Researcher: The target is a glutaredoxin family protein from Virgibacillus: MNERNVIVYVSDDCSQCDKLLAHLNTLNVNFQTKNVSENHEYMEQLQEKGVFGTPVTFVDDQMVLGLQKNKINRILSAGNQGSTFFSSEYGSY

The starting binder is a nanobody, numbered sequentially along its chain: QVQLAETGGGLVQPGGARTLSCAASESVSSLHAVGWYRQAPGKPRELVAEINRKGRITYGDSLKGRFTISRDNAANTVNLQMNNLAPEDTALYYCNARDLRSDIMFGYWGQGTQVTVSS

How does it sit?

Modeller: All structures and outcomes here are model predictions, untested by experiment. The binder's framework covers a target helix, with Y37 against target N25 and T26, L47 against A22, and W109 against N25. Binder Y37 and N96 both hydrogen-bond to that N25. In CDR2, K54 and R56 form salt bridges with target D12 and D18. In CDR3, D103 and M105 pair backbone to backbone with a target strand at T33 and F31.

Researcher: Does binding survive N52->Y, T58->K and R98->W intact?

Modeller: No, it is predicted to weaken sharply, with no reliable pose. In CDR2, N52 and T58 only graze target D18, while CDR3's R98 rests against target N25. Larger side chains may crowd the helix, but no single replacement can be blamed.

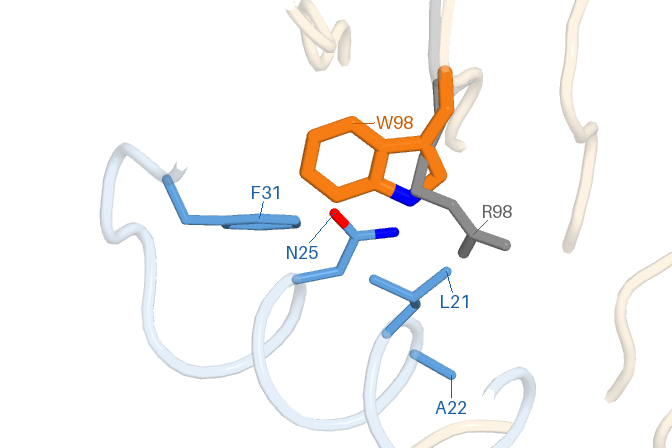
R98->W overlaid on the earlier pose near target L21, N25 and F31, with the old side chain gray, the new one orange and target residues blue. Dashes in these pictures mark polar contacts in a single prediction; the description keeps to bonds found in a majority of the models.

Researcher: Will the target be bound less tightly after R56->I, T58->V and L100->F?

Modeller: Yes, much less tightly, by prediction, and no dependable complex emerges. Isoleucine cannot keep R56's salt bridge to target D18. T58 and CDR3's L100 have only marginal contacts, and the cause remains unclear.

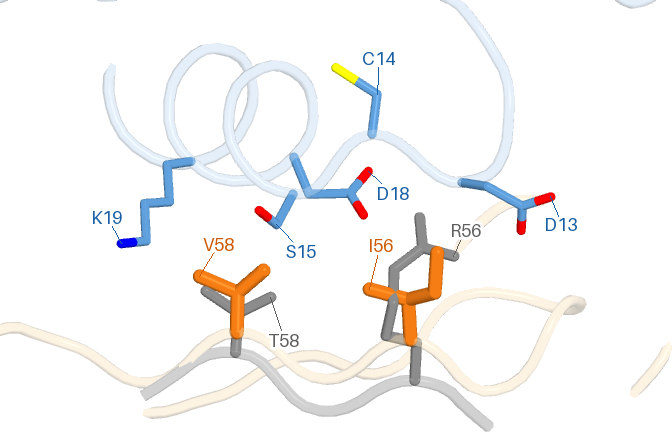
R56->I and T58->V near target D13, D18 and K19.

Researcher: Suppose I say E50->F, R56->K and N96->Y would impair recognition. True?

Modeller: True, severely so in the model, which cannot place this candidate confidently. Lysine keeps the charge at 56, but aromatic rings replace CDR2's E50, near target D18 and A22, and N96, a hydrogen-bond partner of target N25. They may not fit.

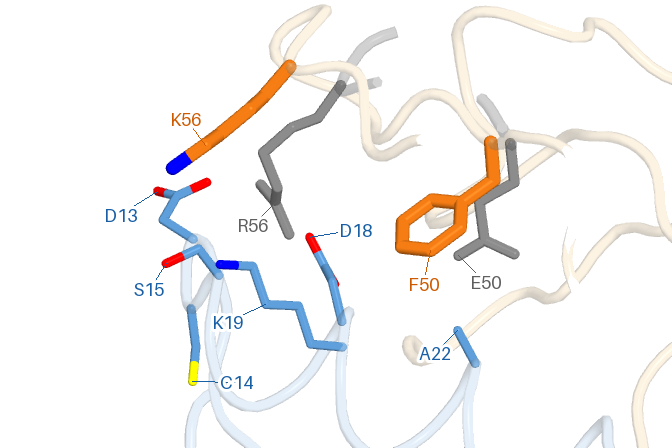
R56->K and E50->F near target D18, K19 and A22.

Researcher: How do K54->R and D103->E affect affinity?

Modeller: Predicted affinity increases greatly, making this the current lead. K54 pairs with target D12 alone, whereas arginine's broad charged tip bridges D12 and D13. E103 keeps the backbone bond to target T33 and the hydrogen bond to Y42, while also leaning on Y42 and bonding to Q32. Extra reach plausibly helps at both positions, though their shares are unknown.

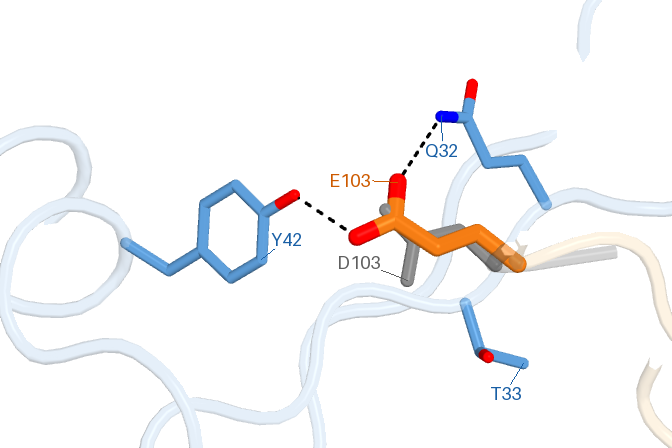
D103->E beside target Q32, T33 and Y42.

Researcher: Is a candidate with R56->Y, R98->Y and L100->V stronger or weaker than the current lead?

Modeller: Far weaker, the model predicts, with no trustworthy pose. R56 lies along target D13 and S15 and pairs with D18, R98 lies against L21 and N25, and L100 skims T33. Rigid rings may fit poorly where flexible arginines sit.

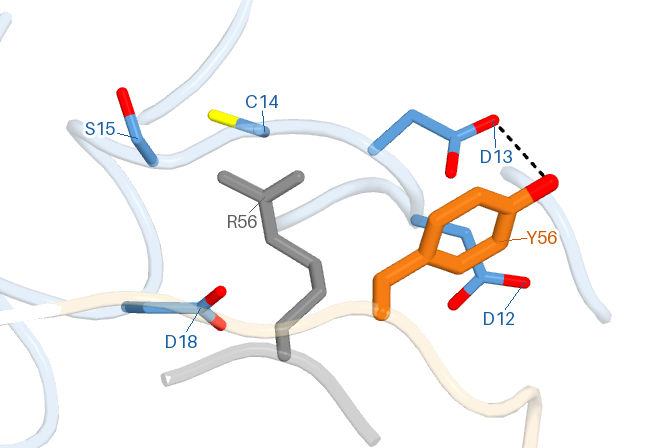
R56->Y near target D13, S15 and D18.

Researcher: Does binding hold up under R54->S, L100->F and I104->V?

Modeller: No, computed binding falls steeply and the placement becomes uncertain. Serine cannot reproduce R54's salt bridges to target D12 and D13, a plausible cost. The CDR3 replacements also alter I104's contact with target Q32 and L100's faint one with T33.

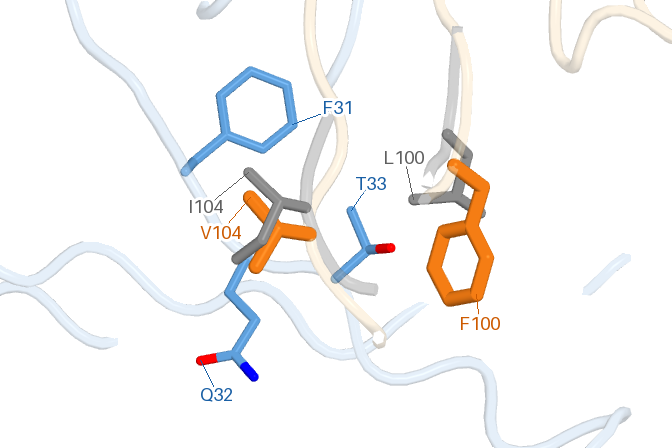
I104->V and L100->F near target F31, Q32 and T33.

Researcher: Will the target be held less tightly after T58->R, N96->I and M105->V?

Modeller: Yes, far less tightly in the prediction, with no credible pose. Isoleucine cannot make N96's hydrogen bond to target N25, and valine lacks M105's reach over F31 and T33. Arginine at 58 also brings positive charge near target K19.

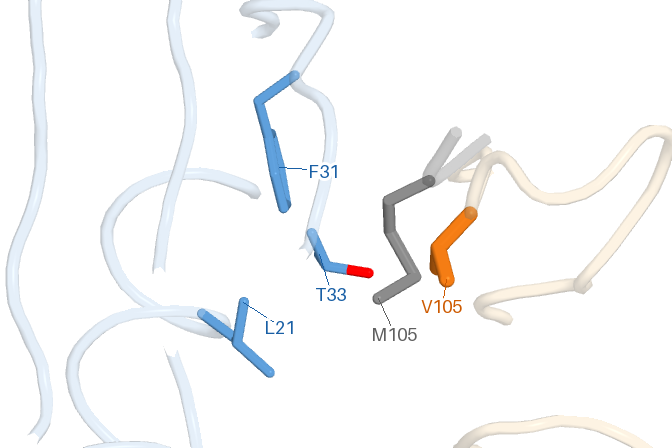
M105->V overlaid on the earlier pose near target L21, F31 and T33.

Researcher: H32->R, R54->K and N96->Q would impair recognition. True?

Modeller: True, the predicted loss is large, and no arrangement is convincing. CDR1 gains a charge near the target's hydrophobic L21, and 54 reverts to the lysine that reached only D12. Glutamine keeps N96's amide but may overshoot target N25.

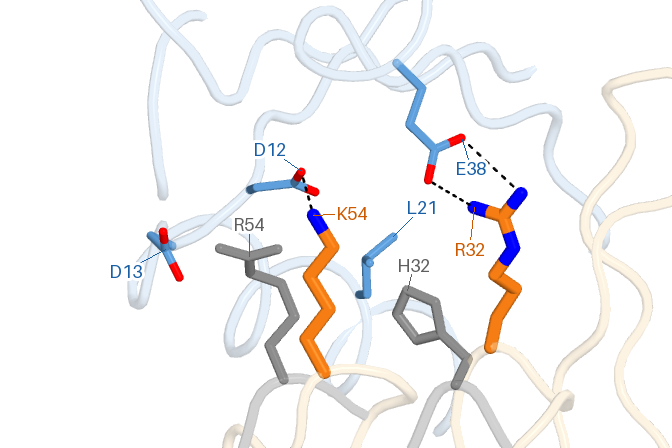
R54->K and H32->R near target D12, D13 and L21.

Researcher: Evaluate the effect of E50->D, R54->F and E103->L on affinity.

Modeller: Modelled affinity decreases and the pose shifts. F54 touches target D12 and D13 but cannot form salt bridges. L103 rests on target Q32, losing the bonds to Q32, T33 and Y42, and D50 loses touch with the target. New polar contacts from binder R45, N52 and R56 apparently do not compensate.

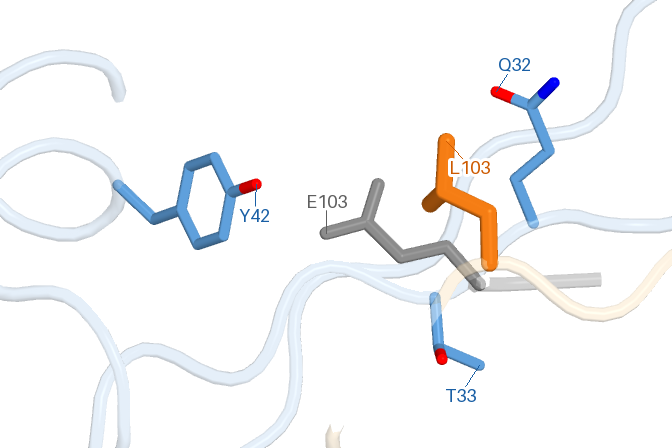
E103->L near target Q32, T33 and Y42.

Researcher: Is the candidate with R54->T, E103->L and I104->G stronger or weaker?

Modeller: Weaker by prediction, again in a shifted pose. T54, L103 and G104 merely brush target D13, T33 and F31, respectively, and binder M105 loses its side-chain contact with the strand. Binder R53 picks up target D12, but that seems insufficient to offset the lost salt bridges and hydrogen bonds.

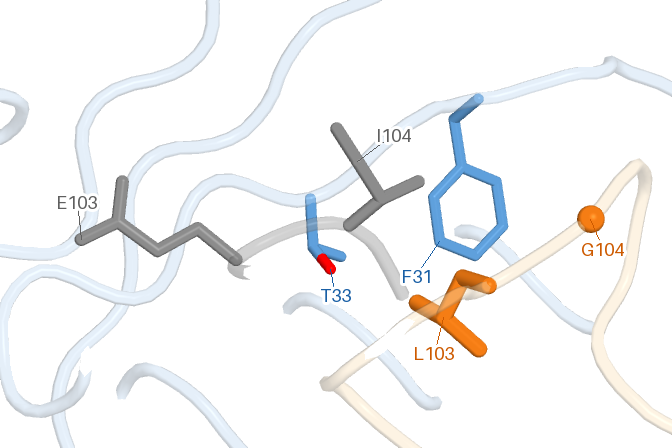
E103->L and I104->G near target F31 and T33, with the old binder overlaid on the new pose.

Researcher: Does binding survive T58->I, R98->Q and G107->S?

Modeller: Yes, and it is predicted to improve, so this becomes the current lead. I58 settles against target D18 and K19, which threonine only grazed. Q98 stays against N25 and hydrogen-bonds to the backbone of target L21. In CDR3, S107 adds a hydroxyl that bonds to target N25, where glycine made no steady contact. Any of these could outweigh binder M105's lost contact with T33.

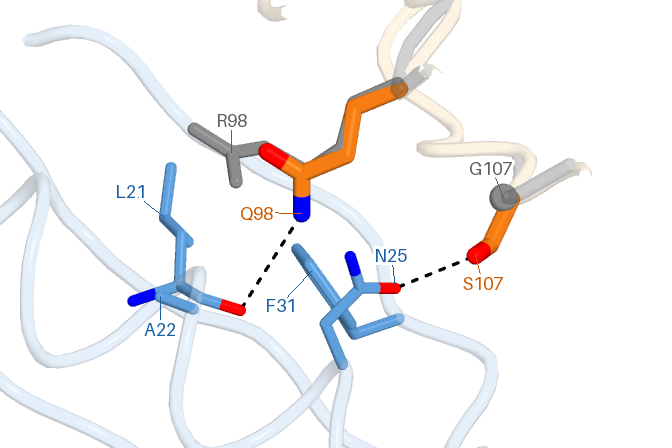
R98->Q and G107->S near target L21, N25 and F31.

Researcher: Will the target be bound less tightly after S30->K, H32->Y and R56->S?

Modeller: No, more tightly, the model says, and this is now the current lead. Y32 presses against target L21, which histidine scarcely reached, while K30 makes no lasting contact. S56 gives up arginine's salt bridges to target D13 and D18, but binder N52 now hydrogen-bonds to D18. Those bridges thus appear dispensable here, even with binder E50 now close to the like-charged D18.

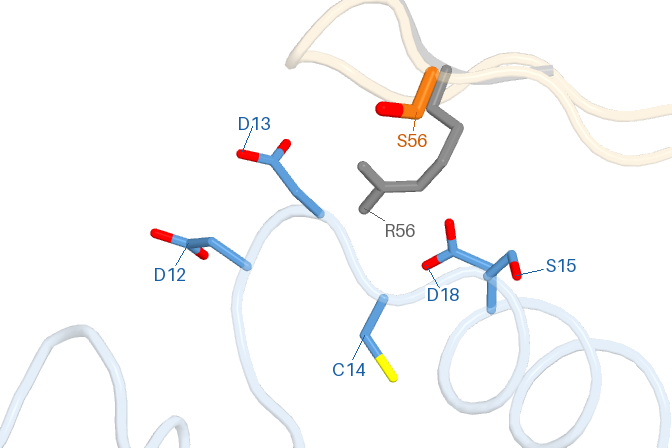
R56->S near target D13, S15 and D18.

Researcher: R101->K and S102->G would impair recognition. True?

Modeller: Not true; predicted recognition stays about steady, and the current lead is kept. Neither CDR3 position holds the target before or after, which probably explains the tolerance, although binder E103 no longer leans on target Y42.

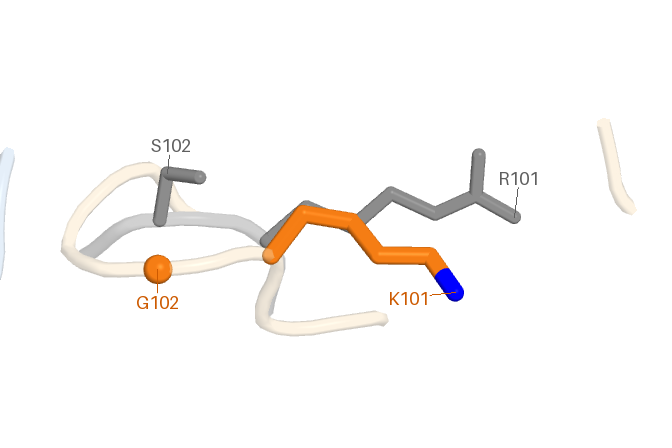
R101->K and S102->G, with no target residue close enough to draw.

Researcher: What do D99->K and F106->R do to affinity?

Modeller: They have no discernible effect on computed affinity, so neither is carried forward. Both CDR3 positions remain clear of the target. Added contacts elsewhere, including a hydrogen bond from binder W109 to target N28, bring no evident gain.

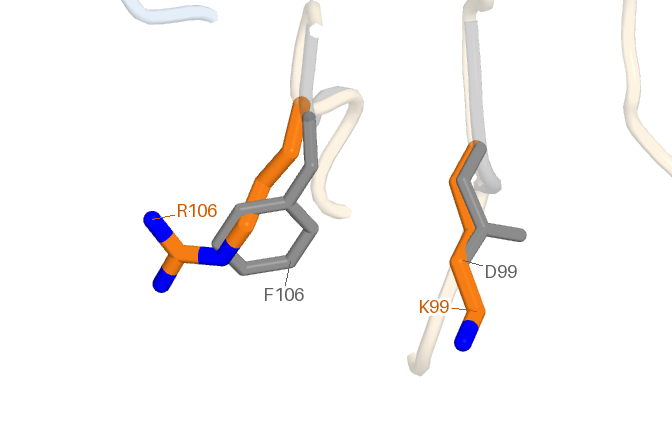
F106->R and D99->K, with no target residue near enough to show.

Researcher: Is a candidate with N52->R, R54->K and S107->K stronger or weaker than the current lead?

Modeller: Much weaker in the model, with no settled pose. N52 bonds to target D18, R54 to D12 and D13, and S107 to N25. Extra positive charge might seem suited to the target's aspartates, but side-chain length and shape probably matter too.

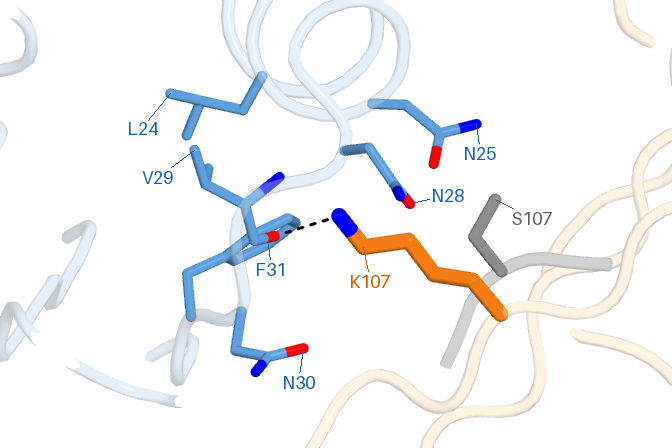
S107->K near target N25, N28 and F31.

Researcher: Does binding come through Y32->N, R53->Y and N96->D intact?

Modeller: No, it is expected to weaken greatly, and the complex cannot be modelled confidently. The binder gives up Y32's ring against target L21 and the salt bridge from CDR2's R53 to target E38. Aspartate matches N96 in size but cannot donate a side-chain hydrogen bond, which may matter beside target N25.

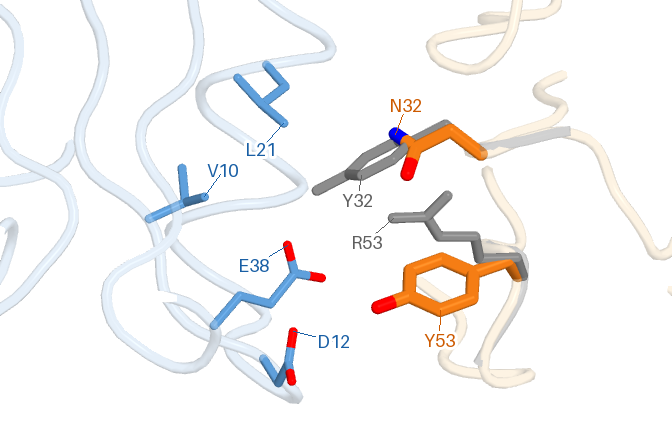
R53->Y and Y32->N overlaid on the earlier pose near target D12, L21 and E38.

Researcher: Will the target be held less tightly after Q98->Y and I104->F?

Modeller: Yes, much less tightly, according to the prediction. Y98 only skims target L21 and N25, where glutamine sat against N25, and binder N52 loses its bond to D18. F104 gains contact with target Q32. These modest changes do not fully explain the drop, though aromatic residues at 98 have accompanied losses before.

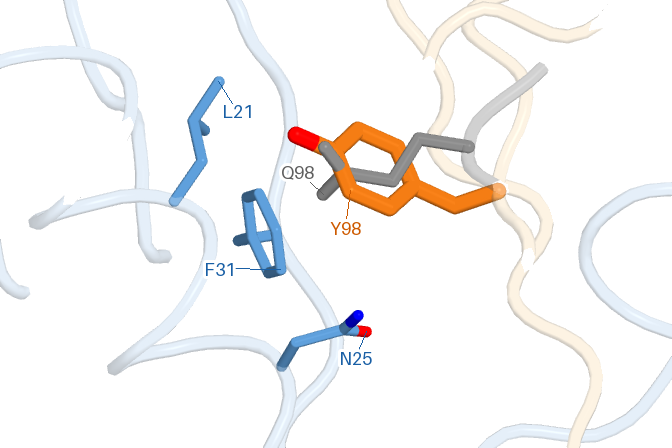
Q98->Y near target L21, N25 and F31.

Researcher: E50->Y, N96->K and Q98->F would impair recognition. True?

Modeller: True, predicted recognition suffers badly, leaving no reliable pose. Tyrosine removes E50's like charge near target D18, but the compact amides beside target N25 give way to a long cation and a ring. Crowding there is a plausible cause.

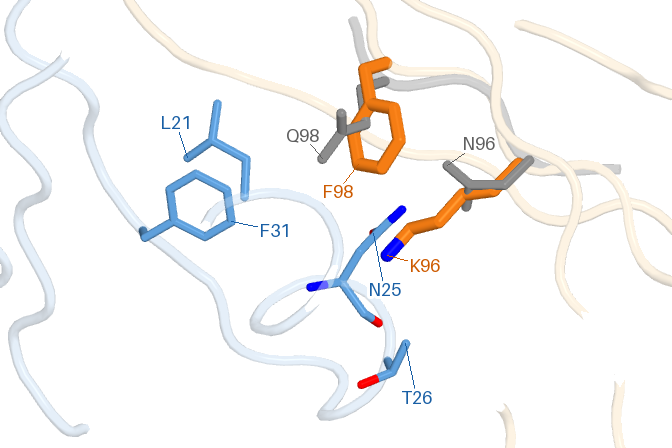
Q98->F and N96->K overlaid on the earlier pose near target L21, N25 and T26.

Researcher: Evaluate the effect of R54->K, I58->T and E103->G on affinity.

Modeller: Predicted affinity decreases sharply. K54 keeps target D12 but loses D13, and T58 only grazes the helix where isoleucine covered S15, D18 and K19. G103 retains the backbone bond to target T33 but has no side chain for Y42. Strand pairing apparently cannot make up for these combined losses.

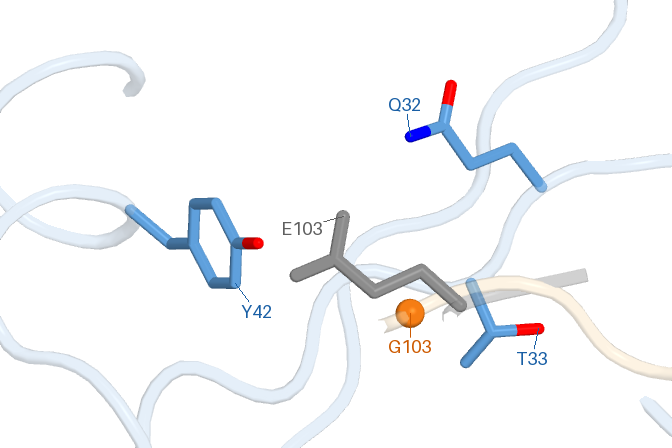
E103->G near target Q32, T33 and Y42.

Researcher: Which design is best overall, and what does this target want?

Modeller: The best carries S30->K, H32->Y, K54->R, R56->S, T58->I, R98->Q, D103->E and G107->S, and is predicted to bind far better than the start: QVQLAETGGGLVQPGGARTLSCAASESVSKLYAVGWYRQAPGKPRELVAEINRRGSIIYGDSLKGRFTISRDNAANTVNLQMNNLAPEDTALYYCNAQDLRSEIMFSYWGQGTQVTVSS

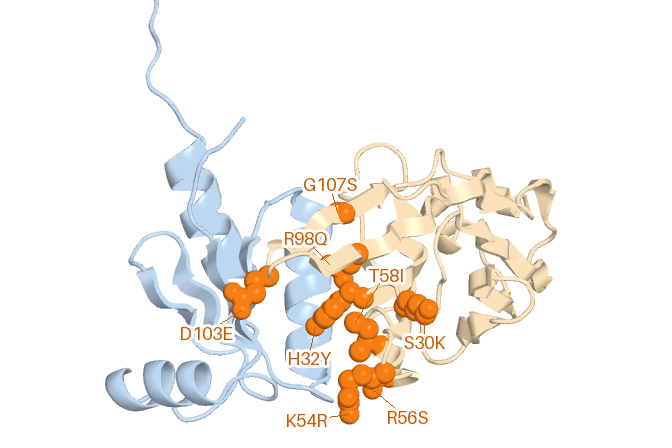
The final complex, with the target pale blue, the binder pale orange and side chains that differ from the start as orange spheres.

Modeller: Replacements always came in groups, so individual preferences are inferences. Around target N25, the predictions favor compact polar residues, binder N96, Q98 and S107, alongside framework Y37 and W109. Along the rest of that helix they favor nonpolar contact from binder Y32, L47 and I58, with N52 bonding to target D18 and room for a small residue at 56.

They also favor arginine at binder 54, spanning target D12 and D13, and the best design pairs binder R53 with target E38 and binder D61 with target K69. At the strand, binder E103 and M105 supply backbone pairing while their side chains reach target Y42 and F31.

The predictions argue against replacing N96 or R54, putting an aromatic ring at 98, or removing the carboxylate at 103. Binder positions 99, 101, 102 and 106 tolerate the replacements tried, with no predicted gain.